# Redesigning a nanobody against a bacterial DUF1801 domain-containing protein

Target, a bacterial DUF1801 domain-containing protein: MMPNAFASIDEYLAAVADPRQRATLEKLRRTIKSTVPHAEECFSYGMPAFRVGKPLVAFAAARRHCALYPMSGRIIAELADELSKFDTSKGTIRFQPERPPSAALLRRIIRARLAEIESATSKKSAKGKSVKKKCAKAKTANGKSVKKKTAKNK

Starting nanobody, numbered sequentially along the chain: QVQLVESGGGLVQAGGSLRLSCAASGFTGTVWRMEWYRQAPGKEREGVAAIDLSGHGTRYADSVKGRFTISRDNAKNTVYLQMNSLKPEDTAVYYCNVFIEDRDGFLQDYWGQGTQVTVSA

Structure prediction before any mutation:
């Protein structure tokens, strides 16, 4: 079978050389998890991601910026005013690690994408490609995810 | 249009070296990850090596660890596979798989056409 470059998001983040990018993306990861606790960590298109049946968001460290991918053709346009200070494309939000989206803005982005997923699921997905096949599961080291506390978590 | 051009394959004696290249062009955005795969006759395709955007997040199949090195040159949007201490069992068609942000900022992946590597005993 084909290997992923990383077995887990932990392994990915450990390999991010710039400590500011690493810290900012780790905080972003925590915010996503707290916003959608049932989301599963995975890899989508070779980068760390979350899914709820379908891809929720993906994120990564680029050479000179961090990137967030809402996995949606509409969300960035819908939030254009709130994103006006960020470098954006239709599918990408780019930011410096020192100036990430606020937690509030990040949660708005994530909830908007979750609503899209929930709406598409209830309509039998007549319009969409299933993206479930494109998200490889992330694994923790040793095959065991125990940040001690995923269960207490919540 | 995204194009991938693979090169560097060929015939080499066991113990020799080759360097494969895969150059990506025709896109705007970022090459997030590049992977090498291989397929020997009569076998399933298998992953060989992967490299992330930083150039430091790498992974290797156990069968090639210590002999193969993946690297990338971002100025040329090119990934390399340095293959040393080649063995006859390394004989295969080698494919690159490249994960790219397209011009609209959406994620895509692309496959090269493959380059033959043949290692004679």
């Amino acid at each position: 079978m084909m290997p992923n470059a990383f077995a887990s998001i932990d392994e990915y983040l450990a390999a991010v050389a710039d400590p500011r990018q690493r810290a900012t993306l780790e905080k972003l990861r925590r915010t996503i998890k707290s916003t959608v606790p049932h989301a599963e960590e995975c890899f989508s298109y070779g980068m760390p991601a979350f899914r709820v049946g379908k891809p929720l968001v993906a994120f990564a460290a680029a050479r000179r910026h961090c990137a967030l991918y809402p996995m949606s053709g509409r969300i960035i346009a819908e939030l254009a005013d709130e994103l006006s200070k960020f470098d954006t494309s239709k599918g990408t939000i780019r930011f410096q690690p020192e100036r990430p989206p606020s937690a509030a803005l990040l949660r708005r982005i994530i909830r908007a994408r979750l609503a899209e997923i929930e709406s598409a699921t209830s309509k039998k997905s007549a319009k969409g490609k299933s993206v479930k096949k494109k998200c490889a599961k992330a694994k923790t080291a040793n095959g065991k995810s125990v940040k001690k506390k995923t269960a207490k978590n919540k | 249009q995204v194009q991938l051009v693979e090169s560097g394959g060929g015939l080499v004696q066991a113990g020799g070296s080759l360097r494969l290249s895969c150059a990506a062009s025709g896109f705007t955005g970022t090459v997030w990850r590049m992977e090498w795969y291989r397929q020997a006759p009569g076998k399933e395709r298998e992953g060989v090596a992967a490299i992330d955007l930083s150039g430091h997040g790498t992974r290797y199949a156990d069968s090639v660890k210590g002999r193969f090195t993946i690297s990338r040159d971002n100025a040329k949007n090119t990934v390399y596979l340095q293959m040393n201490s080649l063995k006859p069992e390394d004989t295969a068609v080698y494919y690159c798989n490249v994960f790219i942000e397209d011009r609209d900022g959406f994620l895509q992946d692309y496959w090269g056409q493959g380059t033959q590597v043949t290692v004679s005993a």

All structures and binding outcomes here are a model's predictions, not measurements.

## Round 1: G47N and D104E

The starting nanobody is our first template. Its framework G47 grazes target M2 and P3, while D104 in CDR3 forms backbone-to-backbone hydrogen bonds with target K90 and G91. Changing both is predicted to diminish binding sharply. The model cannot place the variant reliably, and either change could be responsible.

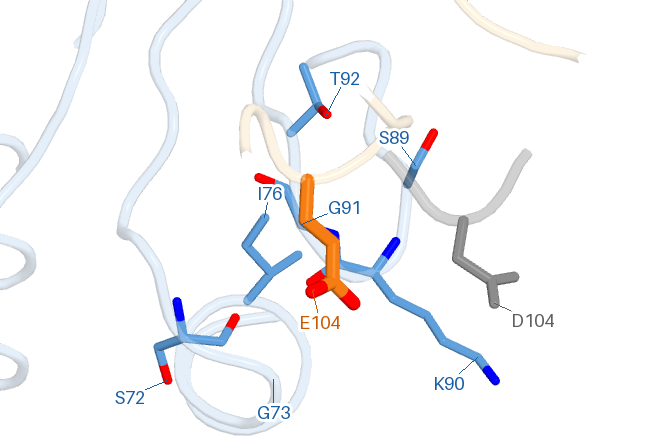
D104E, overlaid on the earlier pose near target K90 and G91, with the old side chain gray, the new one orange and target residues blue. Throughout, dashed lines are the polar contacts of just the one model drawn; the text follows the consensus of the predictions, so the two can differ.

## Round 2: S54T and L107Y

S54 in CDR2 brushes target R63, and L107 in CDR3 rests against target Y45, M47 and Y69. This variant is far less likely to bind, by the model. No dependable pose emerges. Tyrosine may be too large for the leucine's niche, though S54T could also contribute.

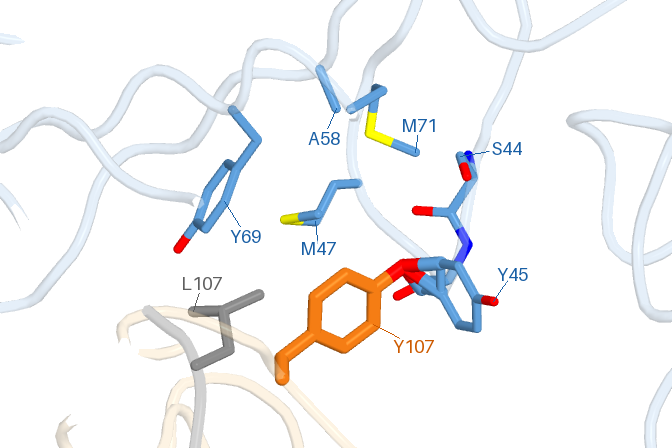
L107Y beside target Y45, M47 and Y69.

## Round 3: D52N, G105S and F106M

Binder D52 contacts target F6, the G105 backbone hydrogen-bonds to target T92, and F106 lies against target G73, K90 and G91. Together the changes are predicted to destabilize the complex severely. With three contact sites altered and no trustworthy structure, the cause stays open.

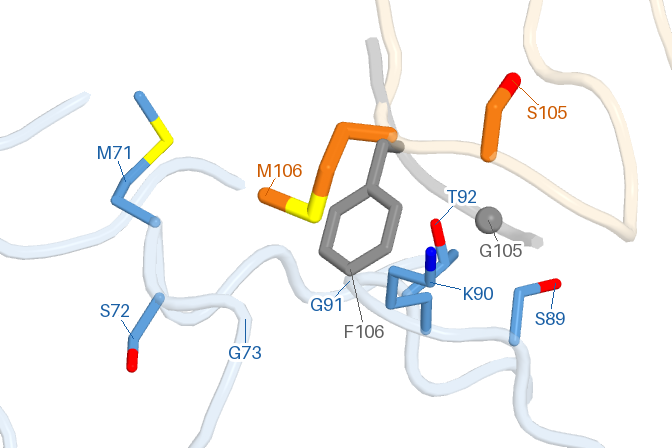
F106M and G105S near target G73, K90, G91 and T92.

## Round 4: D104S

Binder D104, which pairs with the backbone of target K90 and G91, now changes alone. We expect a weaker binder, and its pose is uncertain. Serine could make the same backbone bonds, so the aspartate side chain probably matters too, perhaps through its shape and its negative charge beside K90.

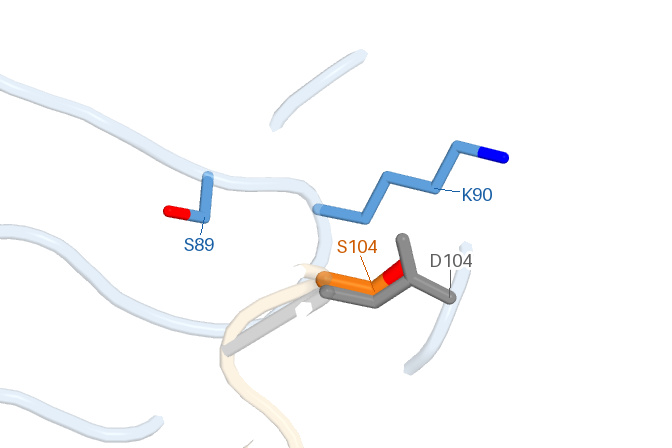
D104S with target S89 and K90.

## Round 5: L107W

Tryptophan replaces the binder leucine that meets target Y45, M47 and Y69. Predicted binding falls steeply, leaving no convincing pose. Tryptophan is also hydrophobic, so crowding is the likelier problem, as it may have been for tyrosine.

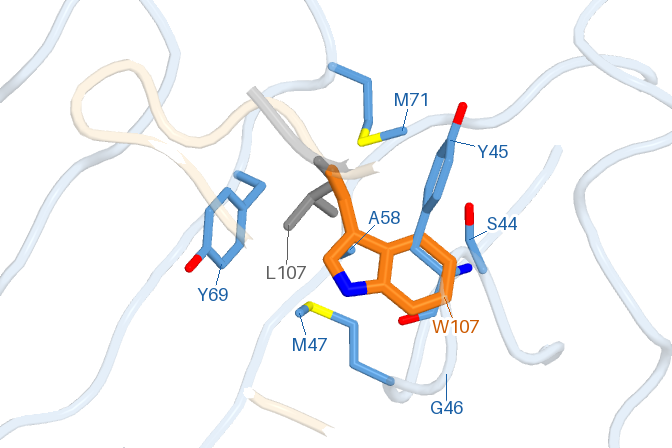
L107W, overlaid on the earlier pose among target Y45, M47 and Y69.

## Round 6: L53P and F106P

L53 in CDR2 only skims target A61, whereas F106 covers target G73, K90 and G91. The model rates the double proline variant much less likely to bind and finds no settled placement. Either proline could distort its loop, and F106P also removes a broad aromatic surface.

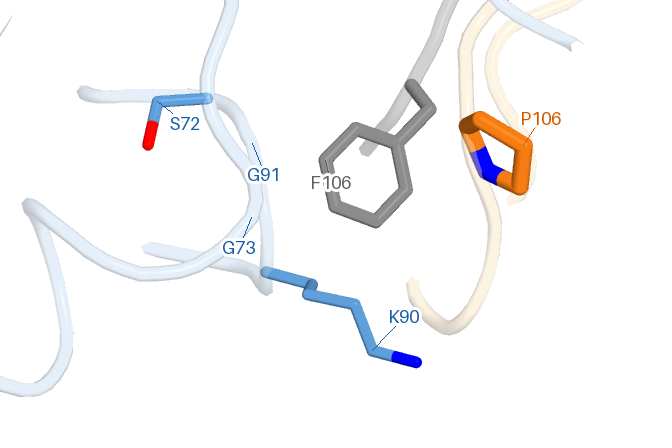
F106P near target S72, G73, K90 and G91.

## Round 7: E101Q

E101 in CDR3 hydrogen-bonds to target Y69 and T92 and forms a salt bridge with target R94. The change is predicted to destabilize the complex greatly, and no reliable pose remains. Glutamine keeps the size and can still hydrogen-bond, which points to the lost negative charge as the cause.

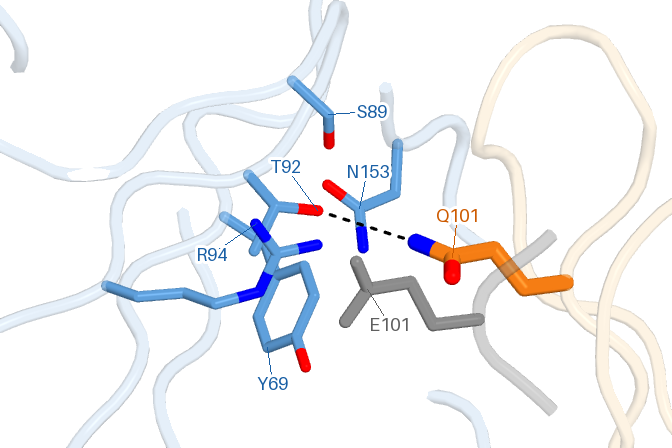
E101Q with target Y69, T92 and R94.

## Round 8: A50S, F99I and L107P

Binder A50 lightly touches target A5, F99 lies on target Y45 and G46, and L107 sits against target Y45, M47 and Y69. This combination is predicted to boost binding and becomes the template.

The pose shifts. Binder S50 meets target M2, I99 keeps only Y45, and P107 retains all three of the leucine's partners. Proline may fill the niche compactly while stiffening CDR3, but no single change can be credited.

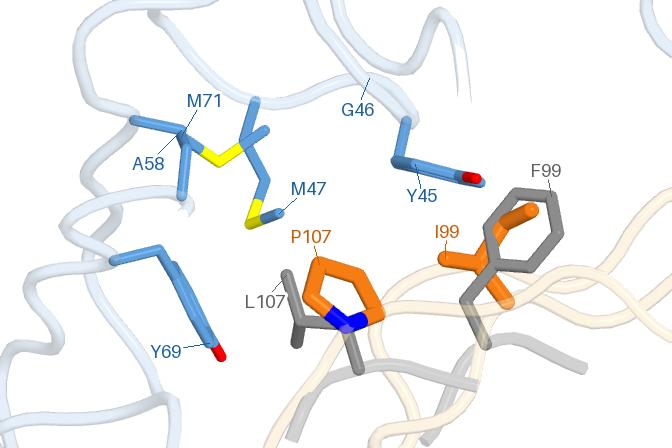
L107P and F99I beside target Y45, G46, M47 and Y69.

## Round 9: S54V

In the new template, binder S54 sits at the fringe of target Y12 and A61. Valine is predicted to stabilize the complex, and we carry it forward.

V54 nestles against target Y12, A15 and V16, and binder R59 gains contact with target P3. A small nonpolar side chain probably suits this hydrophobic patch better than a hydroxyl does.

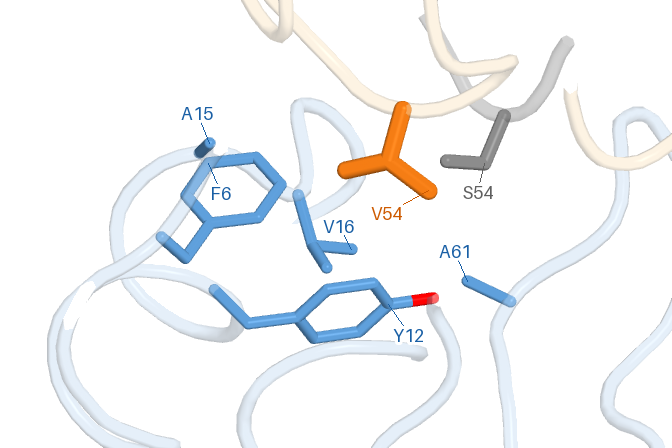
S54V with target Y12, A15 and V16.

## Round 10: V54I, G55H and F106N

Binder V54 occupies that patch, G55 grazes target A15, and F106 spans target S72, G73, K90 and G91. The result is expected to be a much weaker binder, with no credible pose. Added bulk in CDR2 or loss of the aromatic ring could each explain it.

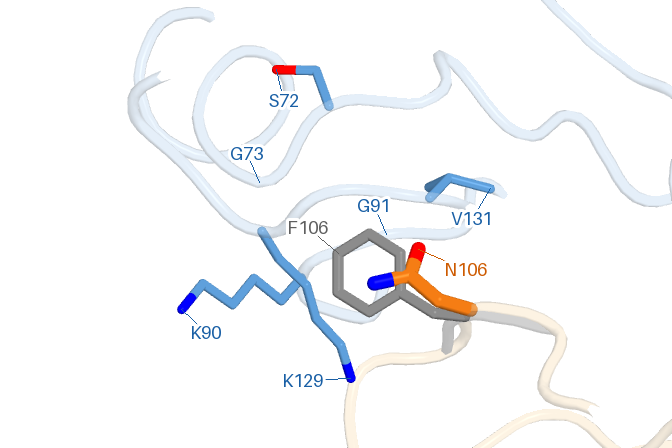
F106N, overlaid on the earlier pose near target S72, G73, K90 and G91.

## Round 11: L53F and G55Y

Binder L53 makes glancing contact with target A61, A62 and R63, as G55 does with target A15. Two aromatics here are predicted to diminish binding drastically. The model offers no firm structure, but the rings may crowd the interface, or the loop may need glycine's flexibility.

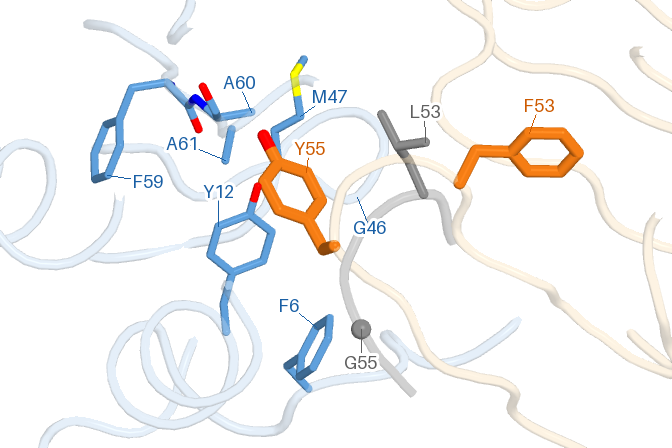
G55Y and L53F, overlaid on the earlier pose near target F6, Y12 and A61.

## Round 12: T28D

T28 in CDR1 has no persistent contact with the target. With aspartate, the nanobody is less likely to bind, by the model. D28 makes no lasting contact either, although the pose moves, bringing binder L53 against target A62 and E101 against target T92. These contacts do not explain the loss.

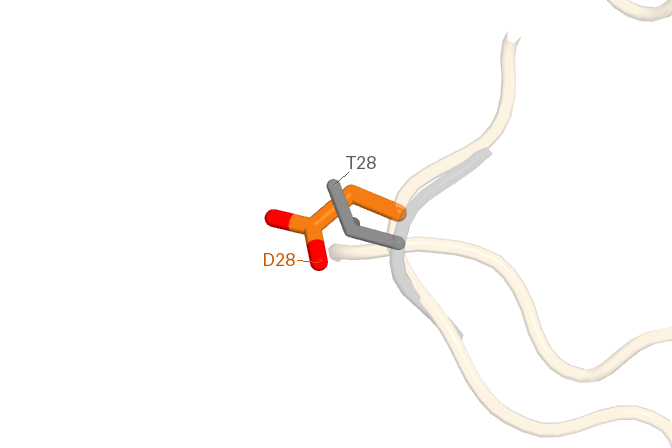
T28D, with the old binder overlaid on the new pose and no target residue close enough to draw.

## Round 13: A49F and P107R

Framework A49 brushes target M2, and binder P107 sits against target Y45, M47 and Y69. The pair is predicted to destabilize the complex badly.

F49 finds no steady partner, while R107 hydrogen-bonds to Y69 and the Y45 backbone. In the shifted pose, binder W32 loses its contacts with target M47 and A67 and its hydrogen bond to Y69. Binder R59 gains a salt bridge to target E11, but binder R72 approaches the like-charged target R63. The long arginine at 107 may displace W32, though A49F could share the blame.

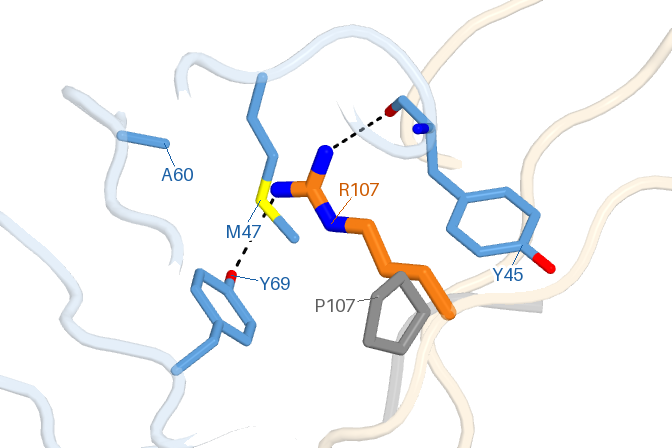
P107R with target Y45, M47 and Y69.

## Round 14: G105A

Binder G105 hydrogen-bonds through its backbone to target T92. Adding one methyl group is predicted to diminish binding profoundly, and the pose becomes unreliable. The loop probably needs a backbone conformation or a close approach that only glycine allows, which would also fit the earlier G105S variant.

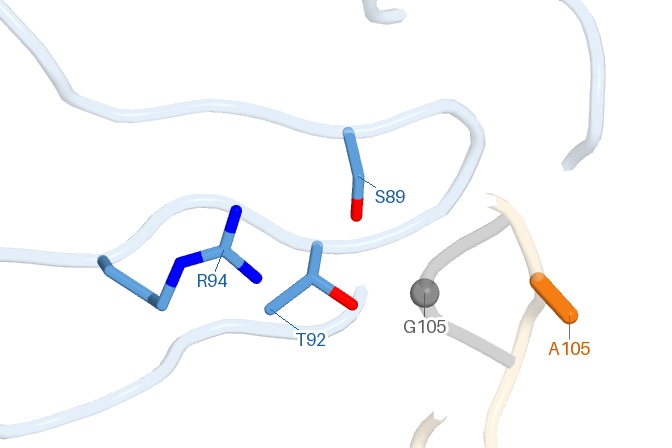
G105A near target S89, T92 and R94.

## Round 15: A49I, I99Y and D109Y

Binder A49 skims target M2, I99 leans on target Y45, and D109 just reaches that same tyrosine. The model expects a weaker binder.

Both new tyrosines contact Y45, Y99 also reaches target G46, and the I49 backbone hydrogen-bonds to target N4. However, the pose shifts, and binder W32 trades target A60, A61 and A62 for G46. The gains seemingly do not repay unseating W32.

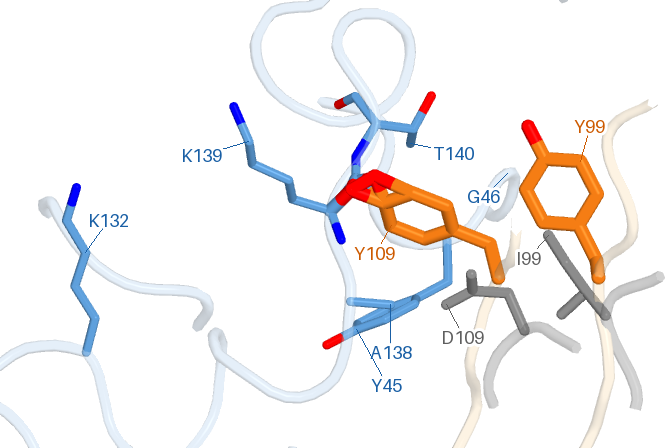
D109Y and I99Y near target Y45 and G46.

## Round 16: S50A and D109T

Binder S50 contacts target M2, and D109 lies at the edge of target Y45. These changes are predicted to boost binding, and both are kept.

The restored A50 still meets M2, and T109 remains marginal to Y45. Binder R33 gains a hydrogen bond to the M2 backbone and Y37 reaches target M1, while R59 loses its bond to the target P3 backbone. A better fit to the target's N-terminus is plausible, but the two changes cannot be separated.

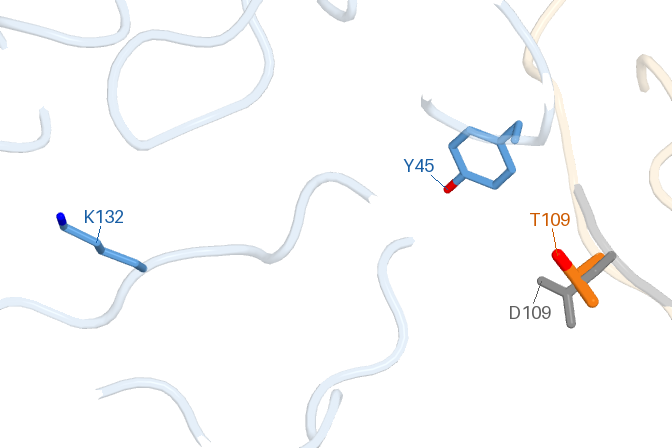
D109T with target Y45 and K132.

## What the target wants from a binder

The round 16 design is the best overall, carrying S54V, F99I, L107P and D109T. It is expected to bind far better than the start, although the modelled interface is only moderately confident.

Final nanobody: QVQLVESGGGLVQAGGSLRLSCAASGFTGTVWRMEWYRQAPGKEREGVAAIDLVGHGTRYADSVKGRFTISRDNAKNTVYLQMNSLKPEDTAVYYCNVIIEDRDGFPQTYWGQGTQVTVSA

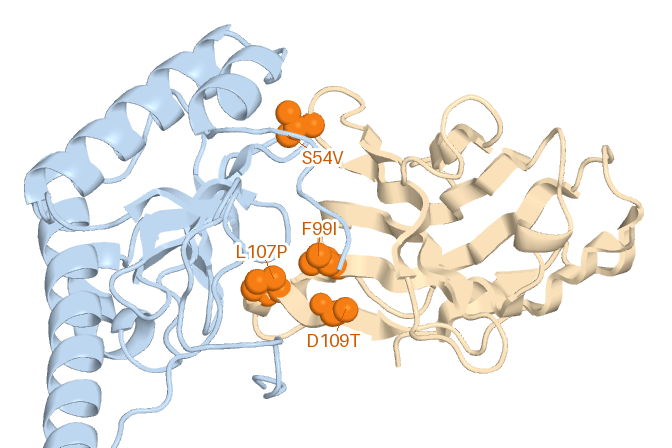
The final complex, with the target pale blue, the binder pale orange and side chains that differ from the start as orange spheres.

The predictions favor a CDR3 with a negative charge at 101 facing target R94, aspartate at 104 beside target K90, and glycine at 105. Binder F106 is worth keeping against target S72, G73, K90 and G91, though it was never changed alone. Position 107 appears to suit a compact nonpolar residue against target Y45, M47 and Y69, with I99 alongside on Y45.

Elsewhere, the model favors valine at binder position 54 for target Y12, A15 and V16. It also keeps binder W32 seated on target M47, A60 to A62, A67 and Y69, while binder R33, E35, Y37, A50 and R59 hold the target's N-terminus.

The predictions argue against neutralizing E101, adding a side chain at 105 or putting a large one at 107. Extra bulk at 49, 53 and 55 is also suspect, though tested only in combination. New contacts do not appear to pay when they come at the expense of W32.